The starting design was a 68-residue, three-helix minibinder modelled against an AAA domain-containing protein from Pseudomonadota. All structures and binding effects described here were computed, and none was measured.

Target sequence: MTPADNEIAEQQNFVDFNSILYTPQYAAGCFGLTTRRLMAIEEEHGLDIKRIKRGSSTSRVYTASDLFNIAALRRSLGHLKPIGRQIVASTFVPKGGTAKTTTAVNLAISAQFAGFKTLIIDNDPQGDTSNMLGYDPDLSTEDLVDMNIPSDRLVDGHFGNLLSPLLRMKPFSEKNLADVIKKPFGENGIHLIPADTYLEDLAVALDASNNSDMWYARFIEDANAGKLPGCDLSVYDLIIIDNAPAGSRLTKNSVAASDLLLCPVRMDKFSFRALLRLHEWCARFAKEYSYAPALMAVPTMFIRKRARLLANLQSLNTLFPGQVTEEKIYFSEDYSKSLDDGIPLMLWKGANSQTIDTARLVFGEILMKIRSLAA

Starting binder sequence: SEKYDRQKAELEKILDQLEKDGVSKEEIADQRAQHNRIIEIQKEVDANPILMTKKQLVDYYLNGGTIQ

A model of the two together, with the target as the first chain:
């Protein structure tokens, strides 16, 4: 393999999400509809869904943008249950990893299909959420040109630029939401505020301030109230914040701003010590602020009828009584394969039906909790 | 107090299983001590329950507001 092969391999990790074409069966599954019901909605409302020829007949094909436009239509028609108020949810674990990011991104996509106007904020300087959505924070303008990647994939701002008007120490230029936000699936898809390594300077700025953990909460309140020109977050039903590992000033700010904490926990590489640390961190936060977000621990890498994994699940329920989801993210190679292809599982056509169905159940349960918190 | 006693009993079952799985007695003692610290924090929080909603927390810190 030559040096040129290495450059080509990096470009092969870039995905144009709208180049992926979905079948009617896949599309209907995203909404929990029959194909007949989906087609009826399309016909009644005059949707222009592309068709391709397959022998003597034609078949409907859907892009990712088509799927999200259909969800937006269903929301506007009152077909989807409204949320009562904005909910802020944070994902985090004691250590970083793809489990928290995978949960955040696929929950955001599931929420958008369910009619939630969803913003995801990448709050980890590693930028894994940004990268999973096609925005590699390590690529410069020059890199994008050299790799034939569209210029709109540039990460040219982050959450720190939006907070800048509120901060006394200003490590970043002020930017409007429109300058920072990314829309990987178009206007009606999930919206992303990306991250890069410069987000670490935000943690330093926050540490230097009074009430250093309350700045995200202040920002969201002001942005919703129309007090921050150029940054209106009131249109979003759900804000998902994907965090750096626990202990970061960025993560503590996210927790203070959150209604719900989502903690994916691997059943196959279970660490009781790590869970005790997480539990203690949460307890100390509650003591310090007289506030605790709701918590959902989400079992991942689960395999049915494996005694050790069932024992780990029992330990998790013991530490977080009443806070463990009933549905589980089961072990499946589809999660790693979708990541290798650069496509979130909920949009990855290669997923077997059991993987996608169980994923839909766990994210559905989380969304039901979100609706409950909003009531 | 029955709540905390139940939690401790369930913890001891977990620690017994960890010891059977080969975890050292020293590590078991450390984990027991950590859980006891957590129970003490929980008792303090429960004796003085969290009274604030998220909105109340934000109002308290941003606007000089009083918890209602």
């Amino acid at each position: 393999m030559t040096p040129a092969d290495n450059e080509i391999a990096e470009q092969q990790n870039f995905v144009d999400f709208n180049s992926i074409l979905y079948t009617p069966q896949y599309a209907a599954g995203c909404f929990g509809l029959t194909t007949r019901r989906l087609m009826a909605i399309e016909e009644e409302h005059g949707l222009d869904i592309k068709r391709i020829k397959r022998g003597s007949s034609t078949s409907r094909v859907y892009t990712a943008s088509d799927l999200f436009n259909i969800a937006a239509l269903r929301r506007s028609l009152g077909h989807l249950k409204p949320i009562g108020r904005q909910i802020v949810a944070s994902t985090f674990v004691p250590k970083g990893g793809t489990a928290k990011t995978t949960t955040a991104v696929n929950l955001a996509i599931s929420a958008q299909f369910a009619g939630f106007k969803t913003l995801i904020i990448d709050n980890d300087p590693q930028g894994d959420t940004s990268n999973m959505l096609g925005y590699d924070p390590d690529l410069s303008t020059e890199d994008l040109v050299d790799m034939n990647i569209p210029s709109d994939r540039l990460v040219d701002g982050h959450f720190g630029n939006l907070l800048s008007p509120l901060l006394r120490m200003k490590p970043f230029s002020e930017k409007n939401l429109a300058d920072v936000i990314k829309k990987p699936f178009g206007e009606n898809g999930i919206h992303l505020i990306p991250a890069d390594t410069y987000l670490e300077d935000l943690a330093v700025a926050l540490d230097a301030s009074n009430n250093s953990d309350m700045w995200y909460a202040r920002f969201i309140e002001d942005a919703n109230a129309g007090k921050l020109p150029g940054c209106d977050l009131s249109v979003y039903d759900l804000i998902i914040i994907d965090n750096a590992p626990a202990g970061s000033r960025l993560t503590k700010n996210s927790v203070a701003a959150s209604d719900l904490l989502l903690c994916p926990v691997r059943m196959d590489k279970f660490s009781f010590r790590a869970l005790l640390r997480l539990h203690e961190w949460c307890a100390r936060f509650a003591k310090e602020y007289s506030y605790a977000p709701a918590l959902m621990a989400v079992p991942t890498m689960f395999i049915r009828k494996r005694a050790r994994l069932l024992a780990n699940l029992q330990s998790l329920n013991t530490l977080f009584p009443g806070q463990v989801t009933e549905e589980k993210i089961y072990f499946s190679e589809d999660y790693s394969k979708s990541l290798d292809d650069g496509i979130p599982l909920m949009l990855w056509k290669g997923a077997n039906s059991q993987t996608i169905d169980t994923a839909r159940l766990v994210f559905g349960e989380i969304l039901m909790k979100i609706r409950s918190l909003a009531a | 107090s029955e709540k905390y006693d139940r939690q401790k009993a369930e913890l001891e079952k977990i620690l017994d299983q960890l010891e059977k799985d080969g975890v050292s007695k020293e590590e078991i003692a450390d984990q027991r001590a950590q859980h006891n610290r957590i129970i003490e924090i929980q008792k303090e929080v429960d004796a003085n329950p969290i009274l604030m909603t998220k909105k109340q927390l934000v109002d308290y810190y941003l606007n000089g507001g009083t918890i209602q």

Binder helix 1 gathered nonpolar side chains around target Phe272, while helix 2 ran along the target helix from Arg273 to Lys287. Beyond a loop, helix 3 lay across target Met214, Ala217 and Arg218.

It seemed that Leu11 to Val, Asp30 to Leu, Leu51 to Met and Leu62 to Phe, placed in the starting binder, were highly favorable to predicted binding. On helix 3, Leu62 had reached only target Arg218, whereas the phenyl ring also covered Asn211, Met214 and Trp215. Loop residue Met51 settled against target Ser290 and Tyr291, Val11 kept the contact with target Phe272, and Leu30 found no lasting partner. The added burial probably helped, though no replacement was isolated. This variant became the baseline.

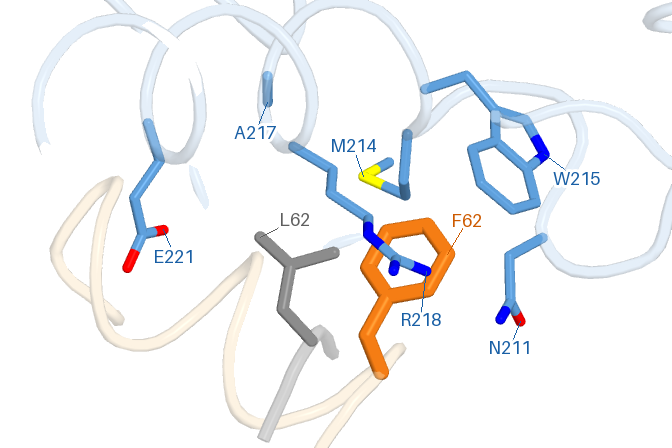
Binder Leu62 to Phe is shown near target Met214, Trp215 and Arg218, with the old side chain gray, the new one orange and target residues blue. In every panel, a dashed line is a polar contact in that particular model; a bond that most other predictions lack is treated as absent in the text.

In the presence of Glu27 to Arg, Glu44 to Gly, Val58 to Ser and Asp59 to Phe, modelled binding appeared greatly diminished. The helix 2 glutamates had formed salt bridges with target Arg273 and Lys287, and both were lost. Ser58 only grazed target Ala217, Arg218 and Glu221, where valine had nestled, and the binder shifted. Removing Asp59 from beside the like-charged target Glu221 apparently could not compensate. The baseline stood.

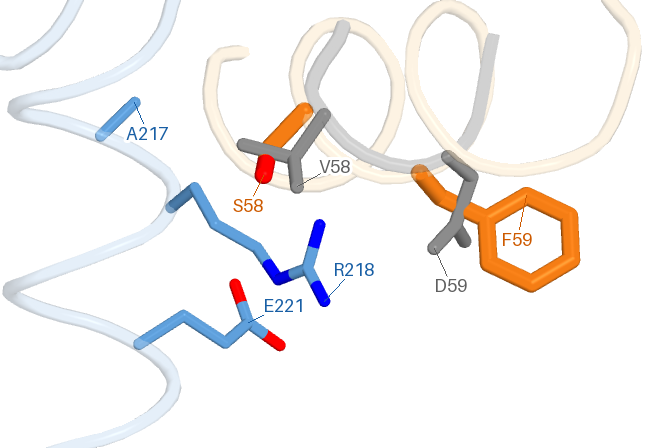
Binder Val58 to Ser and Asp59 to Phe are shown with target Ala217, Arg218 and Glu221.

Summed up briefly, the prediction for Ile14 to Leu, Leu18 to Val, Ile38 to Arg and Phe62 to Gln was much worse. Helix 1 let go of target Phe272, and position 38 left target Leu276, His279 and Glu280 for Thr318 and Leu319 as the binder moved. Gln62 hydrogen-bonded to target Asp222 but kept only Arg218 of the ring's partners. Lost nonpolar packing was the likely cause, and the variant was dropped.

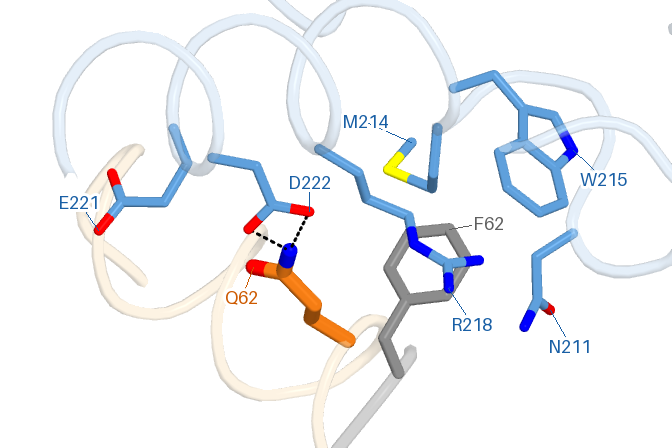
Binder Phe62 to Gln is shown with target Met214, Trp215, Arg218 and Asp222.

As for Glu27 to Gln, Asn48 to Tyr and Asp59 to His, computed binding suffered badly. Gln27 lost the salt bridge to target Arg273, Tyr48 preserved the loop's hydrogen bond to target Ser290, and His59 removed a repulsion with target Glu221. These local changes hardly explained so large a fall, but binder Val11, Ile14 and Leu15 also came off target Phe272, which may have mattered more. Nothing was kept.

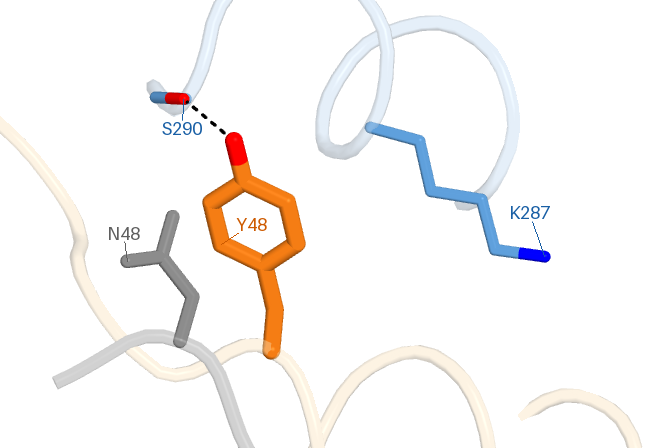
Binder Asn48 to Tyr is shown with target Lys287 and Ser290.

Under Ile41 to Val, Tyr61 to Ser and Phe62 to Val, predicted affinity moved downward. Val41 no longer reached target Arg284, Ser61 held only target Met214 after losing Asn211 and Tyr289, and Val62 held only target Arg218. Each side chain had shrunk, presumably leaving less surface buried, and the baseline stayed.

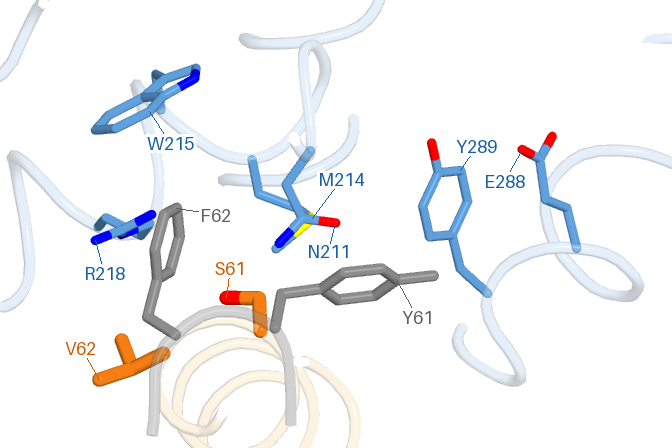
Binder Tyr61 to Ser and Phe62 to Val are shown with target Asn211, Met214, Arg218 and Tyr289.

The modelled interaction between the target and the variant with Leu30 to Asp, Gln31 to Met and Gln42 to Tyr benefited. On helix 2, Gln42 had hydrogen-bonded to target His279, whereas tyrosine lay against both His279 and Ala283, plausibly covering more of that helix. Met31 touched target Arg273 and Leu276 as glutamine had, and the restored Asp30 brushed the same arginine. All three entered the baseline.

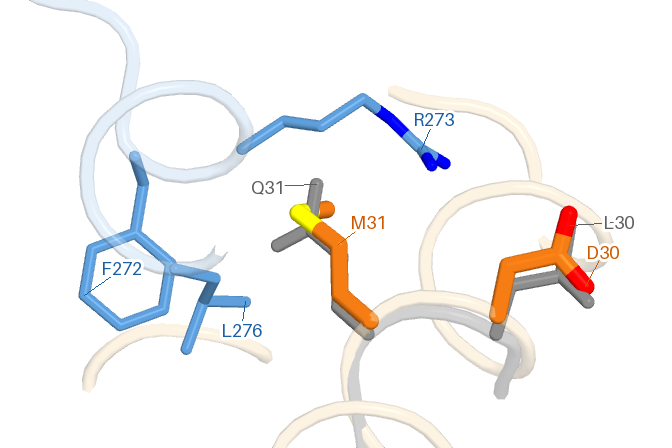
Binder Gln31 to Met and Leu30 to Asp are shown with target Phe272, Arg273 and Leu276.

Placed in this baseline, Glu27 to Asp, His35 to Glu and Ile41 to Glu seemed unfavorable to predicted binding. Asp27 paired with target Arg273, and Glu35 still rested on target Leu276. Glu41 gained a salt bridge to target Arg284, but gave up isoleucine's packing on target Ala283, Arg284 and Lys287 and approached the acidic Glu280. Charge was probably a poor substitute for nonpolar contact there, and the variant was set aside.

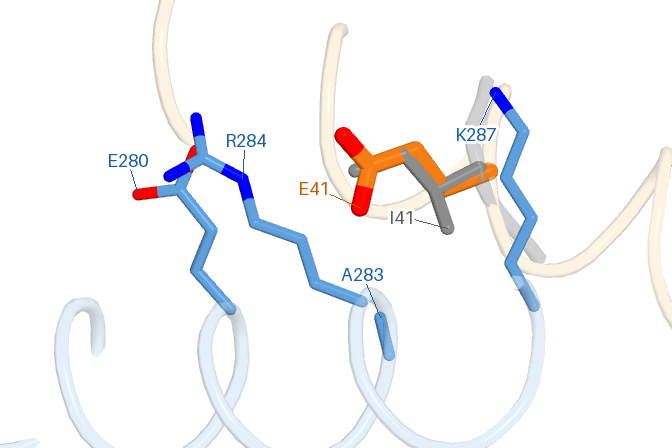
Binder Ile41 to Glu is shown with target Glu280, Ala283, Arg284 and Lys287.

With Met31 to Gln alone, computed binding appeared essentially unaffected. Either side chain lay against target Arg273 and Leu276. This reversal suggested that the earlier gain owed more to Tyr42 or Asp30, with the contacts pointing toward the tyrosine. Met31 stayed.

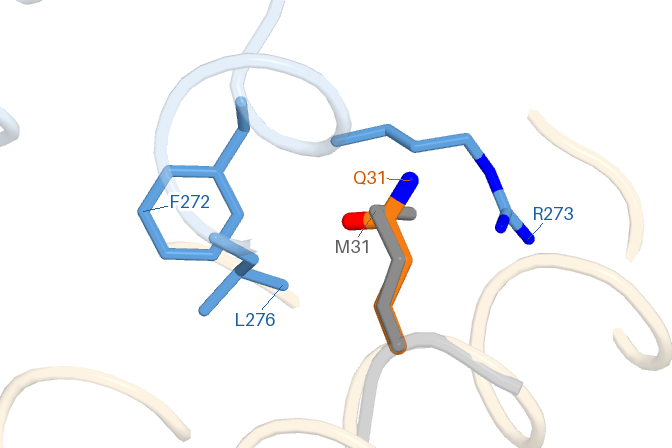
Binder Met31 to Gln is shown with target Phe272, Arg273 and Leu276.

In a word, the prediction for Leu15 to Met was neutral. Leucine had pressed on target Phe272 from helix 1, while methionine only skimmed it. Neighboring binder side chains perhaps covered the ring well enough, and Leu15 was retained.

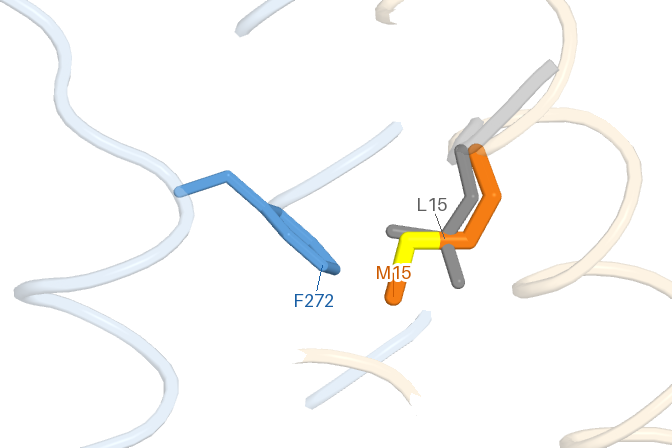
Binder Leu15 to Met is shown with target Phe272.

On the matter of Glu27 to Gly, modelled binding was about the same. Glutamate had made only marginal contact with target Arg273 in this baseline, and glycine hydrogen-bonded to it through the backbone. The side chain thus looked dispensable here, although Glu27 remained.

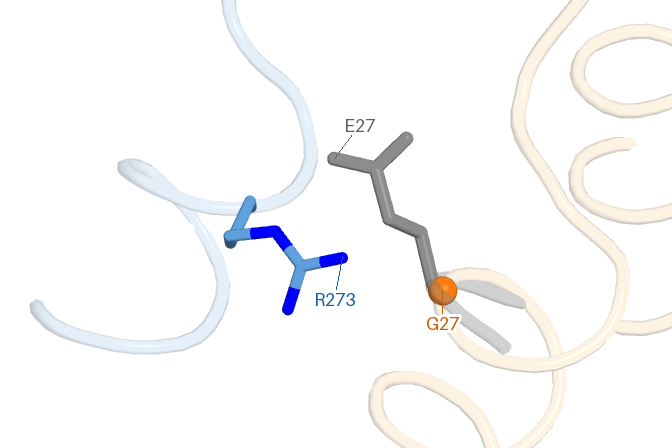
Binder Glu27 to Gly is shown with target Arg273.

Under Ile50 to Asn, expected affinity moved upward. Both loop residues scarcely met target Ser290, so the contacts did not explain the gain. A polar side chain may simply have suited the loop better. Asn50 joined the baseline.

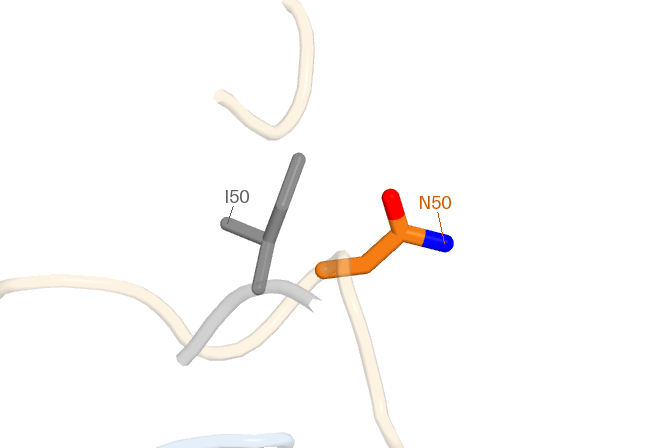
Binder Ile50 to Asn is shown, with no target residue near enough to draw.

The computed interaction with the target suffered in the variant carrying Asn48 to Gln, Lys54 to Phe and Tyr61 to Arg. Gln48 kept the hydrogen bond to target Ser290. On helix 3, Phe54 picked up target Ala217 but forfeited lysine's salt bridge to target Asp259 and hydrogen bond to the Ala257 backbone. Arg61 traded packing on target Asn211 for a hydrogen bond to the Glu288 backbone. Losing either the lysine's charge or the tyrosine's ring could have been responsible, and the baseline was unchanged.

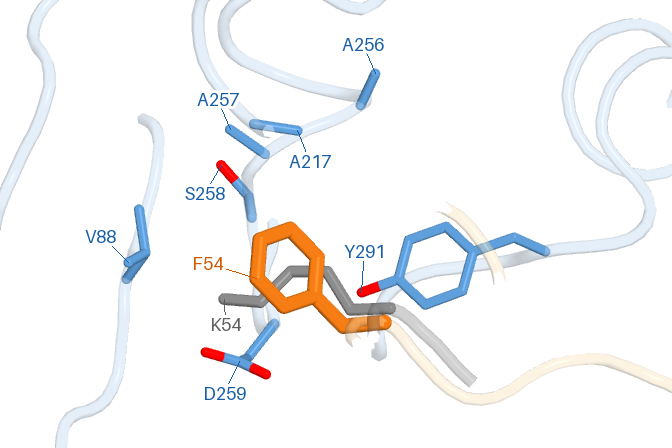
Binder Lys54 to Phe is shown with target Ala217, Ala257, Asp259 and Tyr291.

It seemed that Ile14 to Asn, Ile38 to Tyr, Ile41 to Trp and Met52 to Asn were strongly unfavorable to predicted binding. Asn14 kept target Phe272 but lost Ser315 and Thr318, and Tyr38 reached target Ala283 while leaving Leu276 and Glu280. Trp41 kept isoleucine's partners, and loop residue Asn52 added a hydrogen bond to the target Tyr289 backbone. Polarity at 14 and bulky rings on helix 2 may have spoiled the fit. None was carried forward.

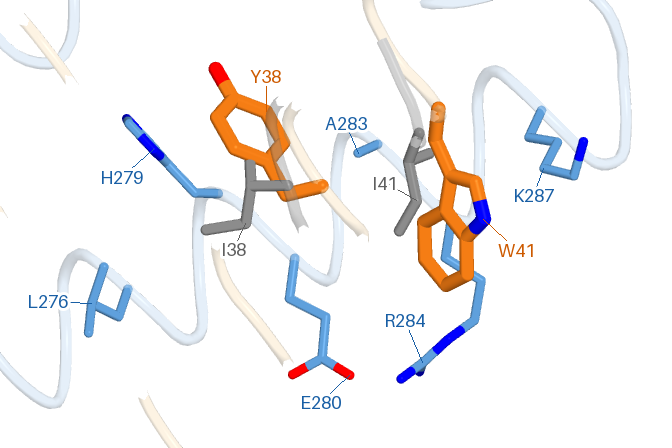
Binder Ile41 to Trp and Ile38 to Tyr are shown with target Leu276, His279, Ala283 and Arg284.

In the presence of Phe62 to Trp, modelled binding appeared unchanged. The indole covered target Asn211, Met214, Trp215 and Arg218 as the phenyl ring had, and added a hydrogen bond to the Met214 backbone. Aromatic coverage was apparently sufficient, and Phe62 stayed.

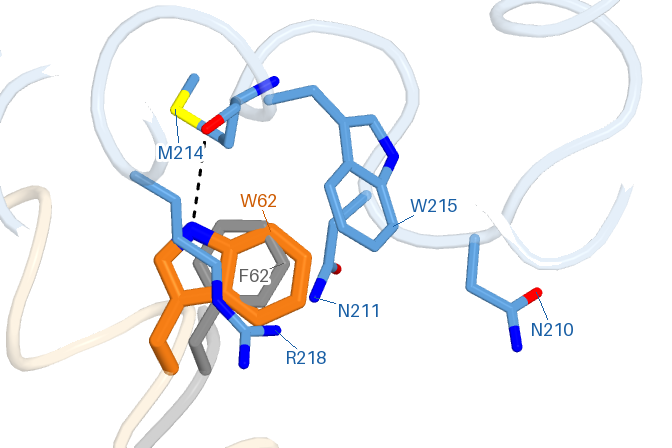
Binder Phe62 to Trp is shown with target Asn211, Met214, Trp215 and Arg218.

The one-word summary of Val58 to Leu, as computed, was neutral. Both residues rested on target Ala217, Arg218 and Glu221, suggesting that this helix 3 site had room for another carbon but no need of it. Val58 was kept.

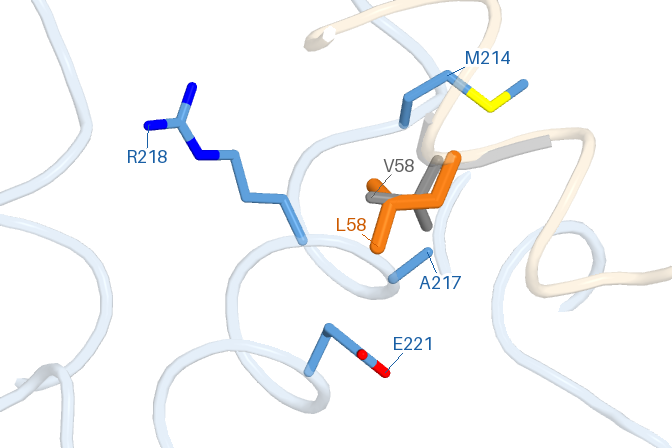
Binder Val58 to Leu is shown with target Met214, Ala217, Arg218 and Glu221.

As for Ser1 to Asn, Gln7 to Ala, His35 to Phe and Ile67 to Gly, predicted binding was largely unaffected. Positions 1 and 67 stayed clear of the interface. Ala7 kept target Leu319 but lost glutamine's hydrogen bond to the Thr318 backbone, while Phe35 reached target Phe320 as well as Leu276. Gains and losses may have cancelled, and the baseline stood.

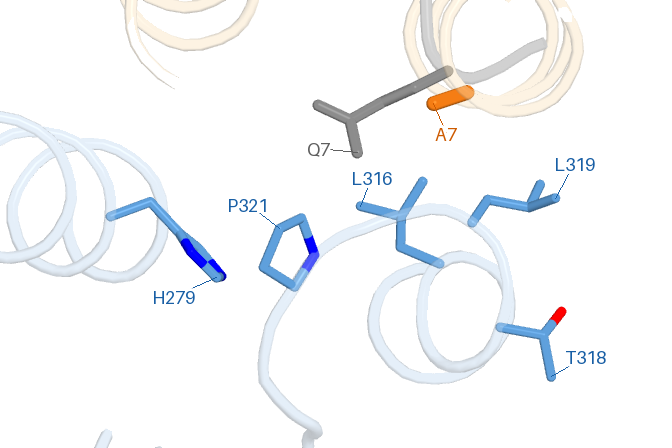
Binder Gln7 to Ala is shown with target Thr318, Leu319 and Pro321.

The best design overall carried Leu11 to Val, Gln31 to Met, Gln42 to Tyr, Ile50 to Asn, Leu51 to Met and Leu62 to Phe. It was predicted to bind far better than the start, with a confidently modelled interface.

Final binder sequence: SEKYDRQKAEVEKILDQLEKDGVSKEEIADMRAQHNRIIEIYKEVDANPNMMTKKQLVDYYFNGGTIQ

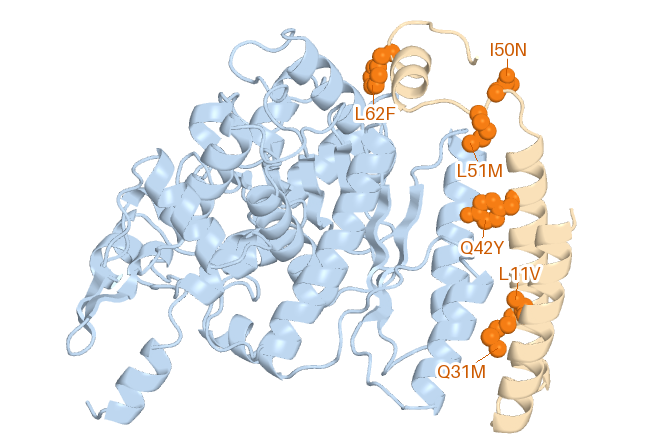
The final complex is shown with the target pale blue, the binder pale orange and the side chains that differ from the start as orange spheres.

Taken together, and mostly from grouped replacements, the predictions favored nonpolar contact along all three binder helices. That meant aliphatic residues at 11, 14, 15 and 18 around target Phe272, and isoleucines at 38 and 41 with tyrosine at 42 along the target helix from Leu276 to Lys287. In the loop, they favored asparagine at 50 and accommodated methionine at 51 against target Ser290 and Tyr291. On helix 3, they favored lysine at 54 facing target Asp259, valine or leucine at 58, tyrosine at 61, and phenylalanine or tryptophan at 62 over target Met214 and Trp215. Binder positions 15, 27 and 31 tolerated the single replacements tried. The predictions argued against combinations that put charge or bulky rings at 38 and 41, removed the aromatics at 61 and 62, or pulled helix 1 away from target Phe272.